User: The target is a sigma factor-like helix-turn-helix DNA-binding protein from Streptomyces, and the design is a 91-residue minibinder.

Target sequence: MPGNTPGEALRELKEQQRTVIRLMYYLECSVAQAAEHLGIPPGTVKSRAFYAVRALRKALEKQDVLGE

Starting design: MDKETFDEIVDELIDILSDSGYSEEEIREAAALAVENFKKEGLPITAKGIRKIKRRVGVRHLKKQLGKRRAKLFLLILILIPILINIHLSD

How does it sit?

Model: The binder's fifth helix lays Leu76, Ile79, Leu80, Ile83, Leu84 and Ile87 across a largely nonpolar target surface that includes Tyr25, Ala49, Val53, Leu56 and Leu60. Acidic residues in and just after its first helix pair with target Arg54 and Arg57. Every statement about binding here derives from a predicted interface, with structures and outcomes computed rather than measured.

User: How does a candidate with binder mutations A47K and N86V fare?

Model: It scores below the start. Lys47 keeps alanine's contacts with target Tyr25 and Tyr26, but Val86 cannot reproduce asparagine's hydrogen bonds to the backbone of target Met24 and Cys29. That loss is a plausible cause, though the mutations come together.

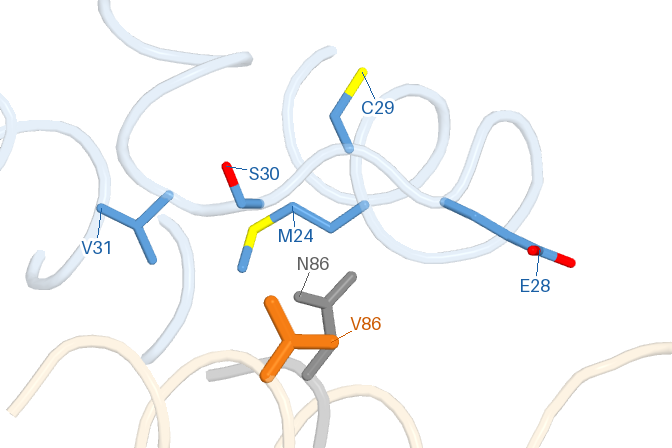
N86V beside target Met24 and Cys29, with the old side chain gray, the new one orange and target residues blue. Here and below, any dashes link polar atoms that lie close in one sampled model; only those that persist from model to model count as bonds in the text.

User: What about R51K with L76I?

Model: The modelled interface improves, and this becomes the working design. Lys51 gives up arginine's contact with target Gly3, while Ile76 stays against target Leu60 and also reaches Glu61. The differently branched side chain may fit better, but either mutation could be responsible.

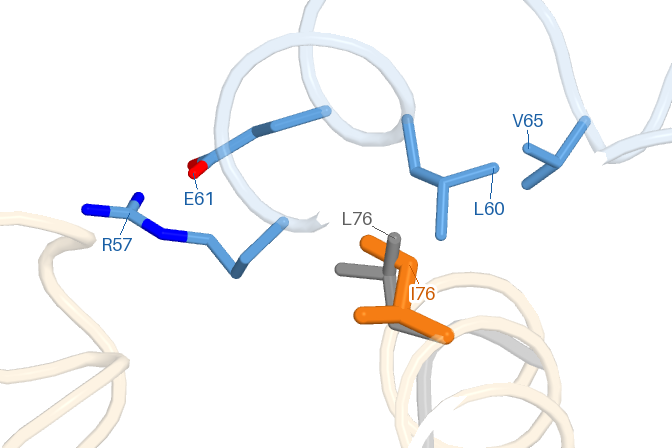
L76I near target Leu60 and Glu61.

User: And D19S with A71G?

Model: The pair is predicted to be tolerated, with no real change, and is not kept. Ser19 replaces a salt bridge to target Arg57 with a hydrogen bond. Binder Ser20 gains hydrogen bonds to target Arg57 and Glu61, which may compensate. Position 71 hardly meets the target either way.

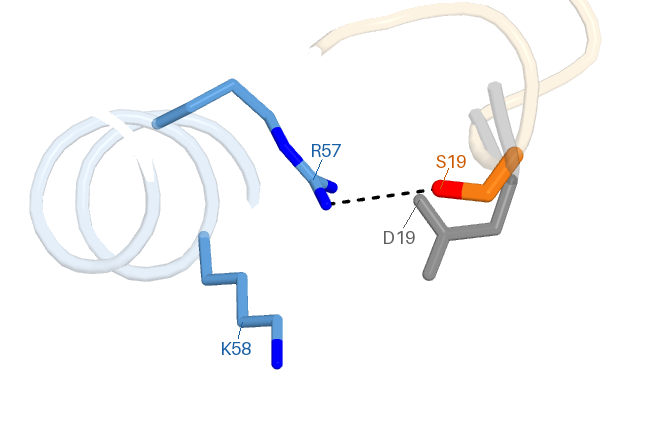
D19S beside target Arg57 and Lys58.

User: What does I50F do?

Model: It makes binding more likely, by the model, and joins the working design. Binder position 50 trades contact with target Tyr25 for target Pro6, and binder Ile87 and Ser90 gain contacts with target Met24 and Val31, respectively. Aromatic rings often sit well against proline, which may contribute.

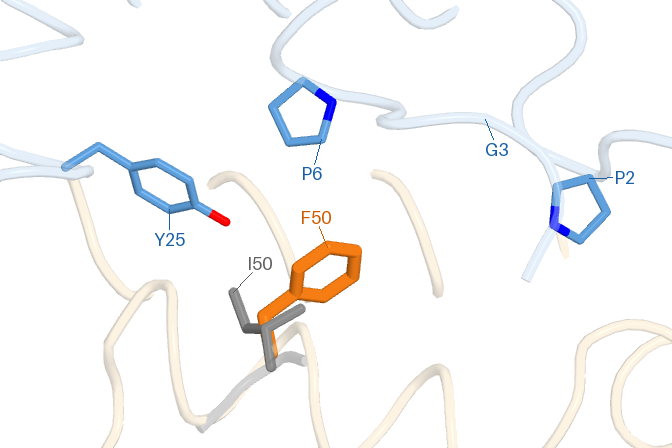
I50F with target Pro6 and Tyr25.

User: How about E12A and A47T?

Model: This candidate scores below the working design. Ala12 nearly loses glutamate's contact with target Phe50. Thr47 adds a hydrogen bond to the backbone of target Tyr25, but contacts with target Glu28 and Ile21 disappear elsewhere. Lost packing may outweigh the added polar contacts.

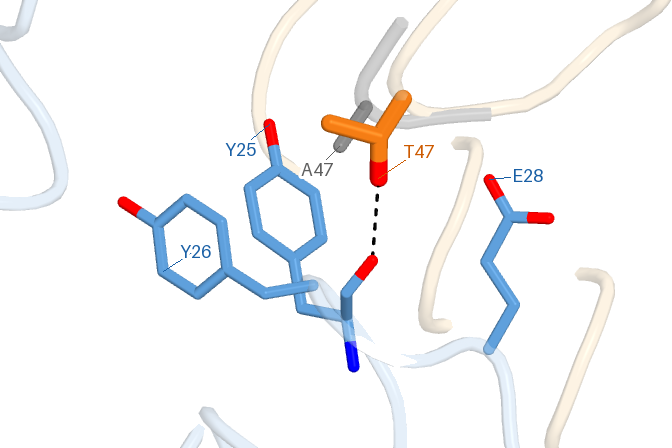
A47T near target Tyr25, Tyr26 and Glu28.

User: What happens with D15E and K54N?

Model: The modelled interface deteriorates. Glu15 keeps the charge but exchanges the salt bridge to target Arg54 for a backbone hydrogen bond. The shorter Asn54 loses lysine's hydrogen bond to target Thr5. Side-chain length may matter at either site.

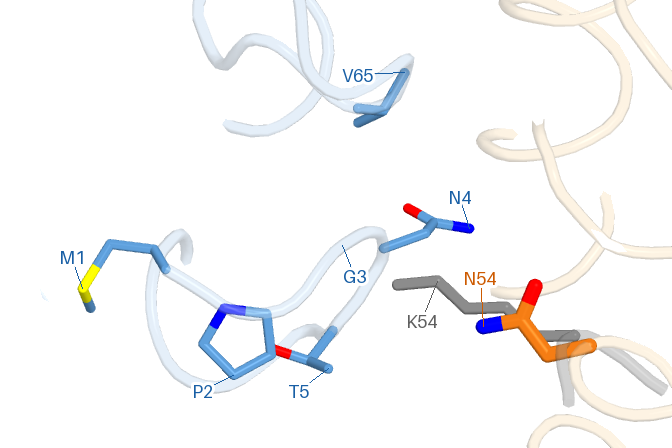
K54N beside target Asn4 and Thr5.

User: And I16T with L17F?

Model: Together they are predicted to be advantageous, and both are carried forward. Thr16 keeps contact with target Val53 and Arg57 but leaves Arg54, while Phe17 lies against target Arg57 as leucine did. Binder Asp19 gains a salt bridge to target Lys58, although binder Phe50 leaves target Pro6. An aromatic ring beside arginine and a more polar neighbor may suit this charged patch.

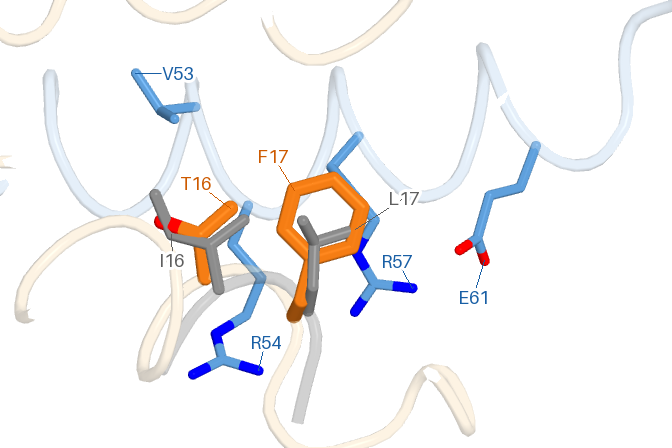
I16T and L17F with target Val53, Arg54 and Arg57.

User: What does I83Q do?

Model: It is predicted to be damaging. Glutamine still touches target Ile21, Tyr25 and Val53, and even adds a hydrogen bond to that tyrosine's backbone. Burying a polar amide among nonpolar side chains probably costs more than the bond returns.

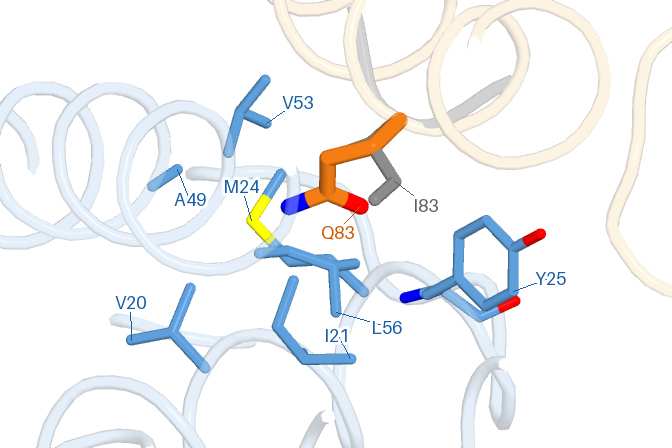
I83Q among target Ile21, Tyr25 and Val53.

User: How do S20F and S90A fare?

Model: The candidate is less likely to bind, by the model. Phe20 rests on target Arg57 and Glu61, which serine only grazed. However, Ala90 lacks the hydroxyl that bonded to the backbone of target Val31, and binder Thr16 leaves target Val53. These losses may outweigh the new packing.

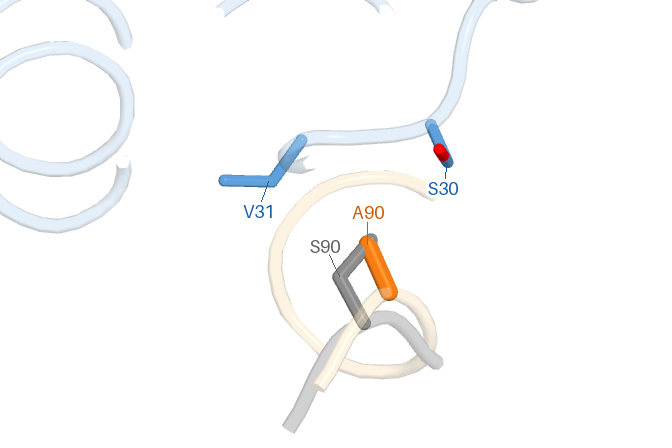
S90A beside target Ser30 and Val31.

User: What about K72I with I87L?

Model: It scores below the working design. Ile72 touches target Val65 and Leu66 but loses lysine's hydrogen bond to the backbone of target Glu61. Leu87 shifts from target Lys46 toward Met24. Either the missing bond or the altered fit could explain the decline.

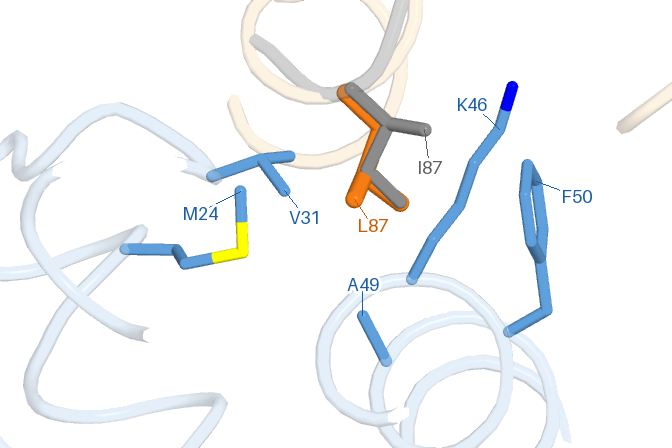
I87L among target Met24, Lys46, Ala49 and Phe50.

User: And S20K with L80M?

Model: The pair is predicted to be damaging. Lys20 gains a salt bridge to target Glu61, but binder Asp19 loses one to target Lys58. Met80 retains only target Arg57, where leucine also reached Val53 and Leu56, suggesting that leucine fills this nonpolar site better.

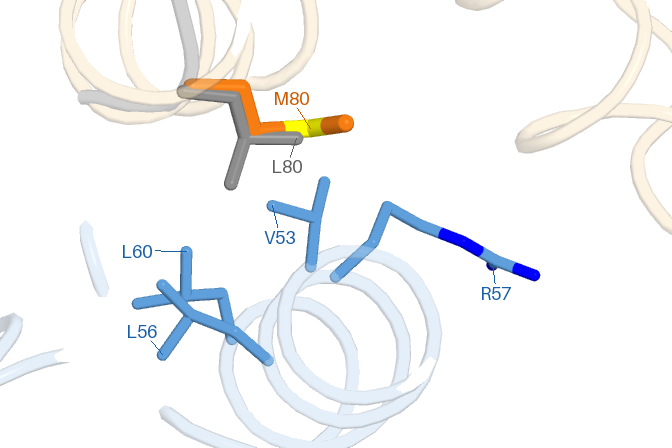
L80M near target Val53, Leu56 and Arg57.

User: What comes of D15G and L84F?

Model: Binding becomes less likely, by the model. Gly15 removes the salt bridge to target Arg54, and glycine generally destabilizes helices. Phe84, despite its size, keeps target Val53 but loses leucine's contact with target Phe50. Both mutations could contribute.

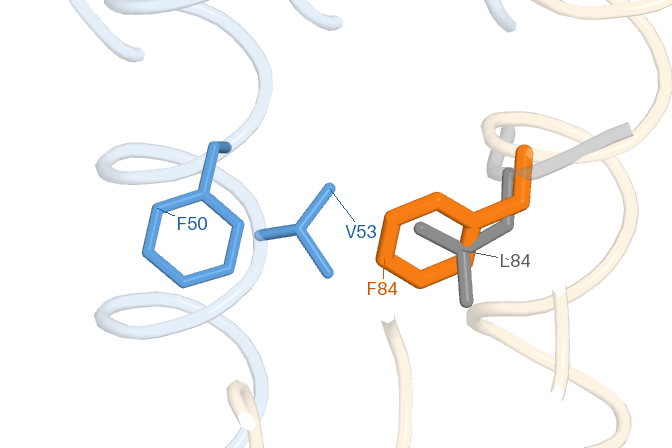
L84F beside target Phe50 and Val53.

User: How about E12R and D91E?

Model: This candidate scores about level with the working design, which stays as it is. Arg12 touches target Phe50 as glutamate did, and Glu91 preserves the salt bridge to target Lys46. Binder Asp15 loses its bridge to target Arg54, so that pairing appears dispensable in this setting.

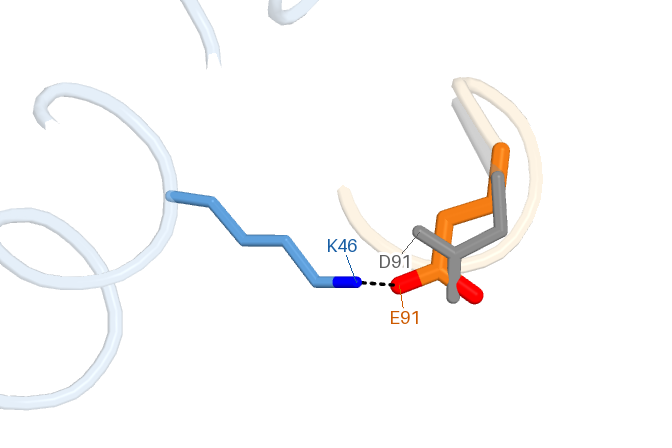
D91E with target Lys46.

User: What do T16I and L80D do?

Model: The modelled interface deteriorates sharply. Ile16 keeps threonine's contacts and adds target Phe50, while Asp80 loses leucine's contacts with target Leu56 and Arg57. A charge in a nonpolar site is probably costly, although restoring isoleucine may share the blame.

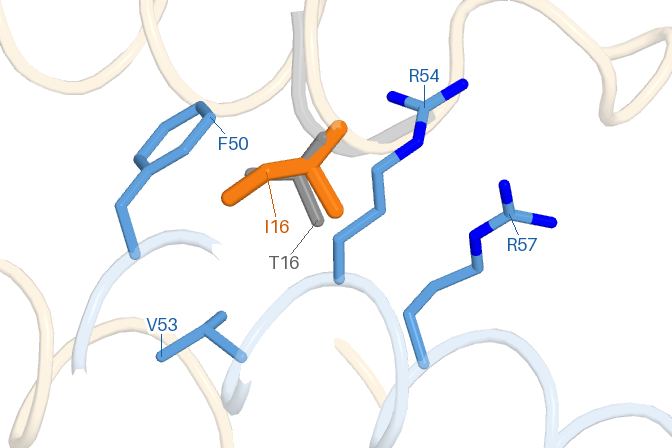
T16I near target Phe50, Val53 and Arg57.

User: And D19T with T46K?

Model: That candidate scores far below the working design. Asp19's salt bridges to target Arg54, Arg57 and Lys58 give way to a hydrogen bond to target Arg57. Binder Lys46 loses threonine's contact with target Glu28. Removing the acid may matter, but serine at 19 was tolerated in an earlier design with less extensive pairing, so context or T46K may account for much of the drop.

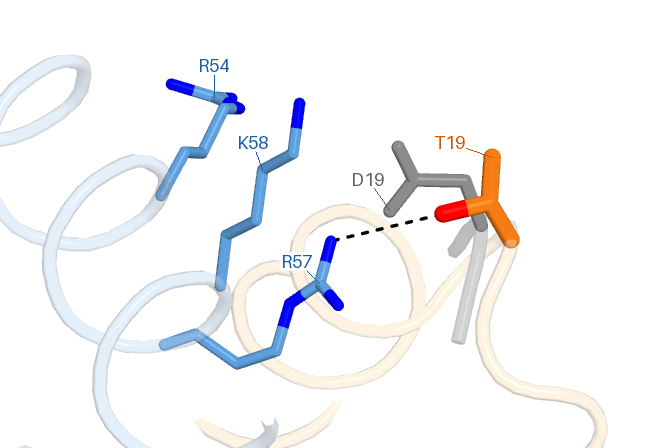
D19T beside target Arg54, Arg57 and Lys58.

User: What does F17Q do?

Model: The mutation is predicted to be damaging. Gln17 still touches target Arg57, but neighboring binder Thr16 stops packing against it. A nonpolar side chain at 17 may support that arginine better than a flexible amide does.

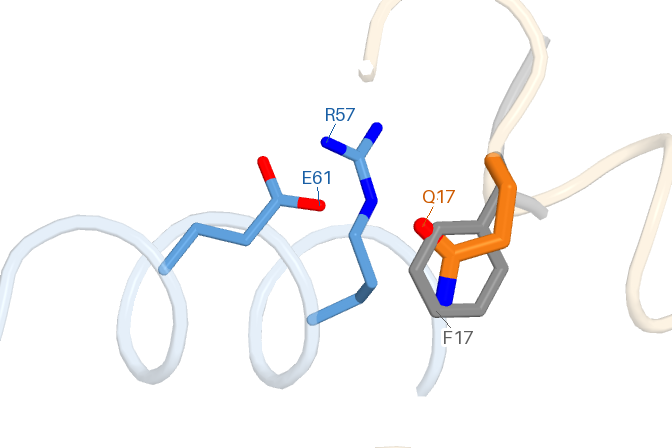
F17Q with target Arg57 and Glu61.

User: How do T16I and K72L fare?

Model: The design is far less likely to bind, by the model. Ile16 adds contact with target Arg54, while Leu72 keeps target Leu66 but loses both packing and hydrogen bonding with target Glu61. Both candidates replacing binder Lys72 decline, and both restoring Ile16 decline steeply. That suggests Lys72 and Thr16 are useful, though neither is tested alone.

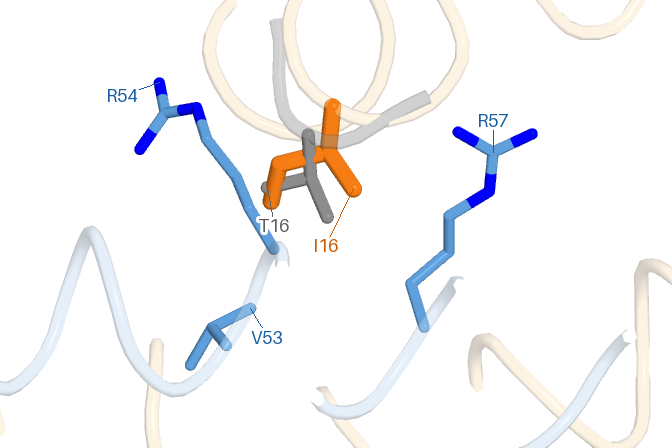
T16I beside target Val53, Arg54 and Arg57.

User: What about E12D with F50H?

Model: It scores below the working design. Asp12 still touches target Phe50, and binder His50 hydrogen-bonds to target Tyr25, which phenylalanine only brushed. These local contacts do not explain the decline. Farther away, binder Ser90 and Asp91 lose their polar links to target Val31 and Lys46, which may contribute.

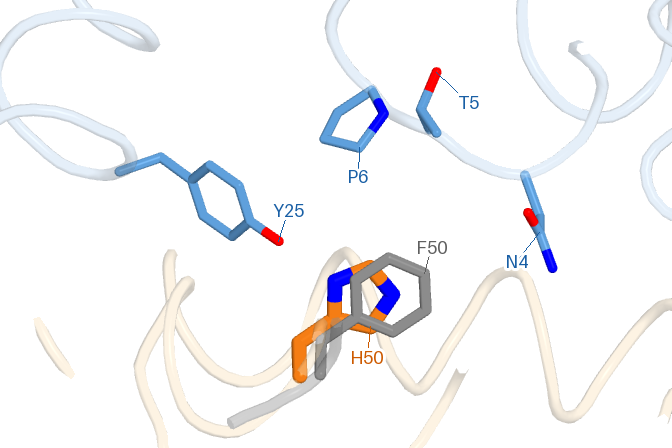
F50H near target Thr5, Pro6 and Tyr25.

User: Which design comes out best overall?

Model: The one carrying I16T, L17F, I50F, R51K and L76I. It scores far above the start, and its interface is predicted with confidence.

Final design: MDKETFDEIVDELIDTFSDSGYSEEEIREAAALAVENFKKEGLPITAKGFKKIKRRVGVRHLKKQLGKRRAKLFLIILILIPILINIHLSD

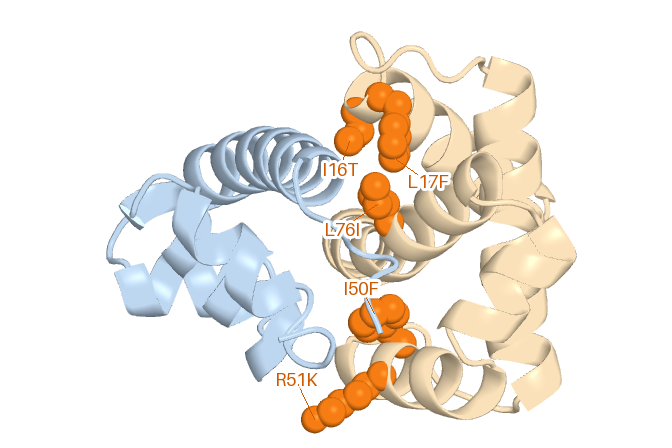
The final complex, with the target pale blue, the binder pale orange and side chains that differ from the start as orange spheres.

User: What does this target want from a binder?

Model: The predictions favor a nonpolar helical face, made of binder Ile76, Ile79, Leu80, Ile83, Leu84 and Ile87, covering the target around Tyr25, Phe50, Val53, Leu56 and Leu60. The clearest evidence is at binder position 83, where glutamine alone lowers predicted binding. Phenylalanine is favored over isoleucine at binder position 50, though its final contacts do not show why.

Facing target Arg54, Arg57 and Lys58, they favor binder Thr16 and Phe17 flanked by the acids Asp15 and Asp19. Around the edges, they favor hydrogen-bond donors that reach the target backbone: binder Lys72 to target Glu61, binder Asn86 to target Met24 and Cys29, and binder Ser90 to target Val31. Either acid at binder position 91 can pair with target Lys46.

The predictions argue against putting polar or charged groups in the nonpolar face, reshaping it in ways that shed packing, or replacing those donors with nonpolar side chains. Most of these preferences come from paired mutations, so they are less certain for any single position.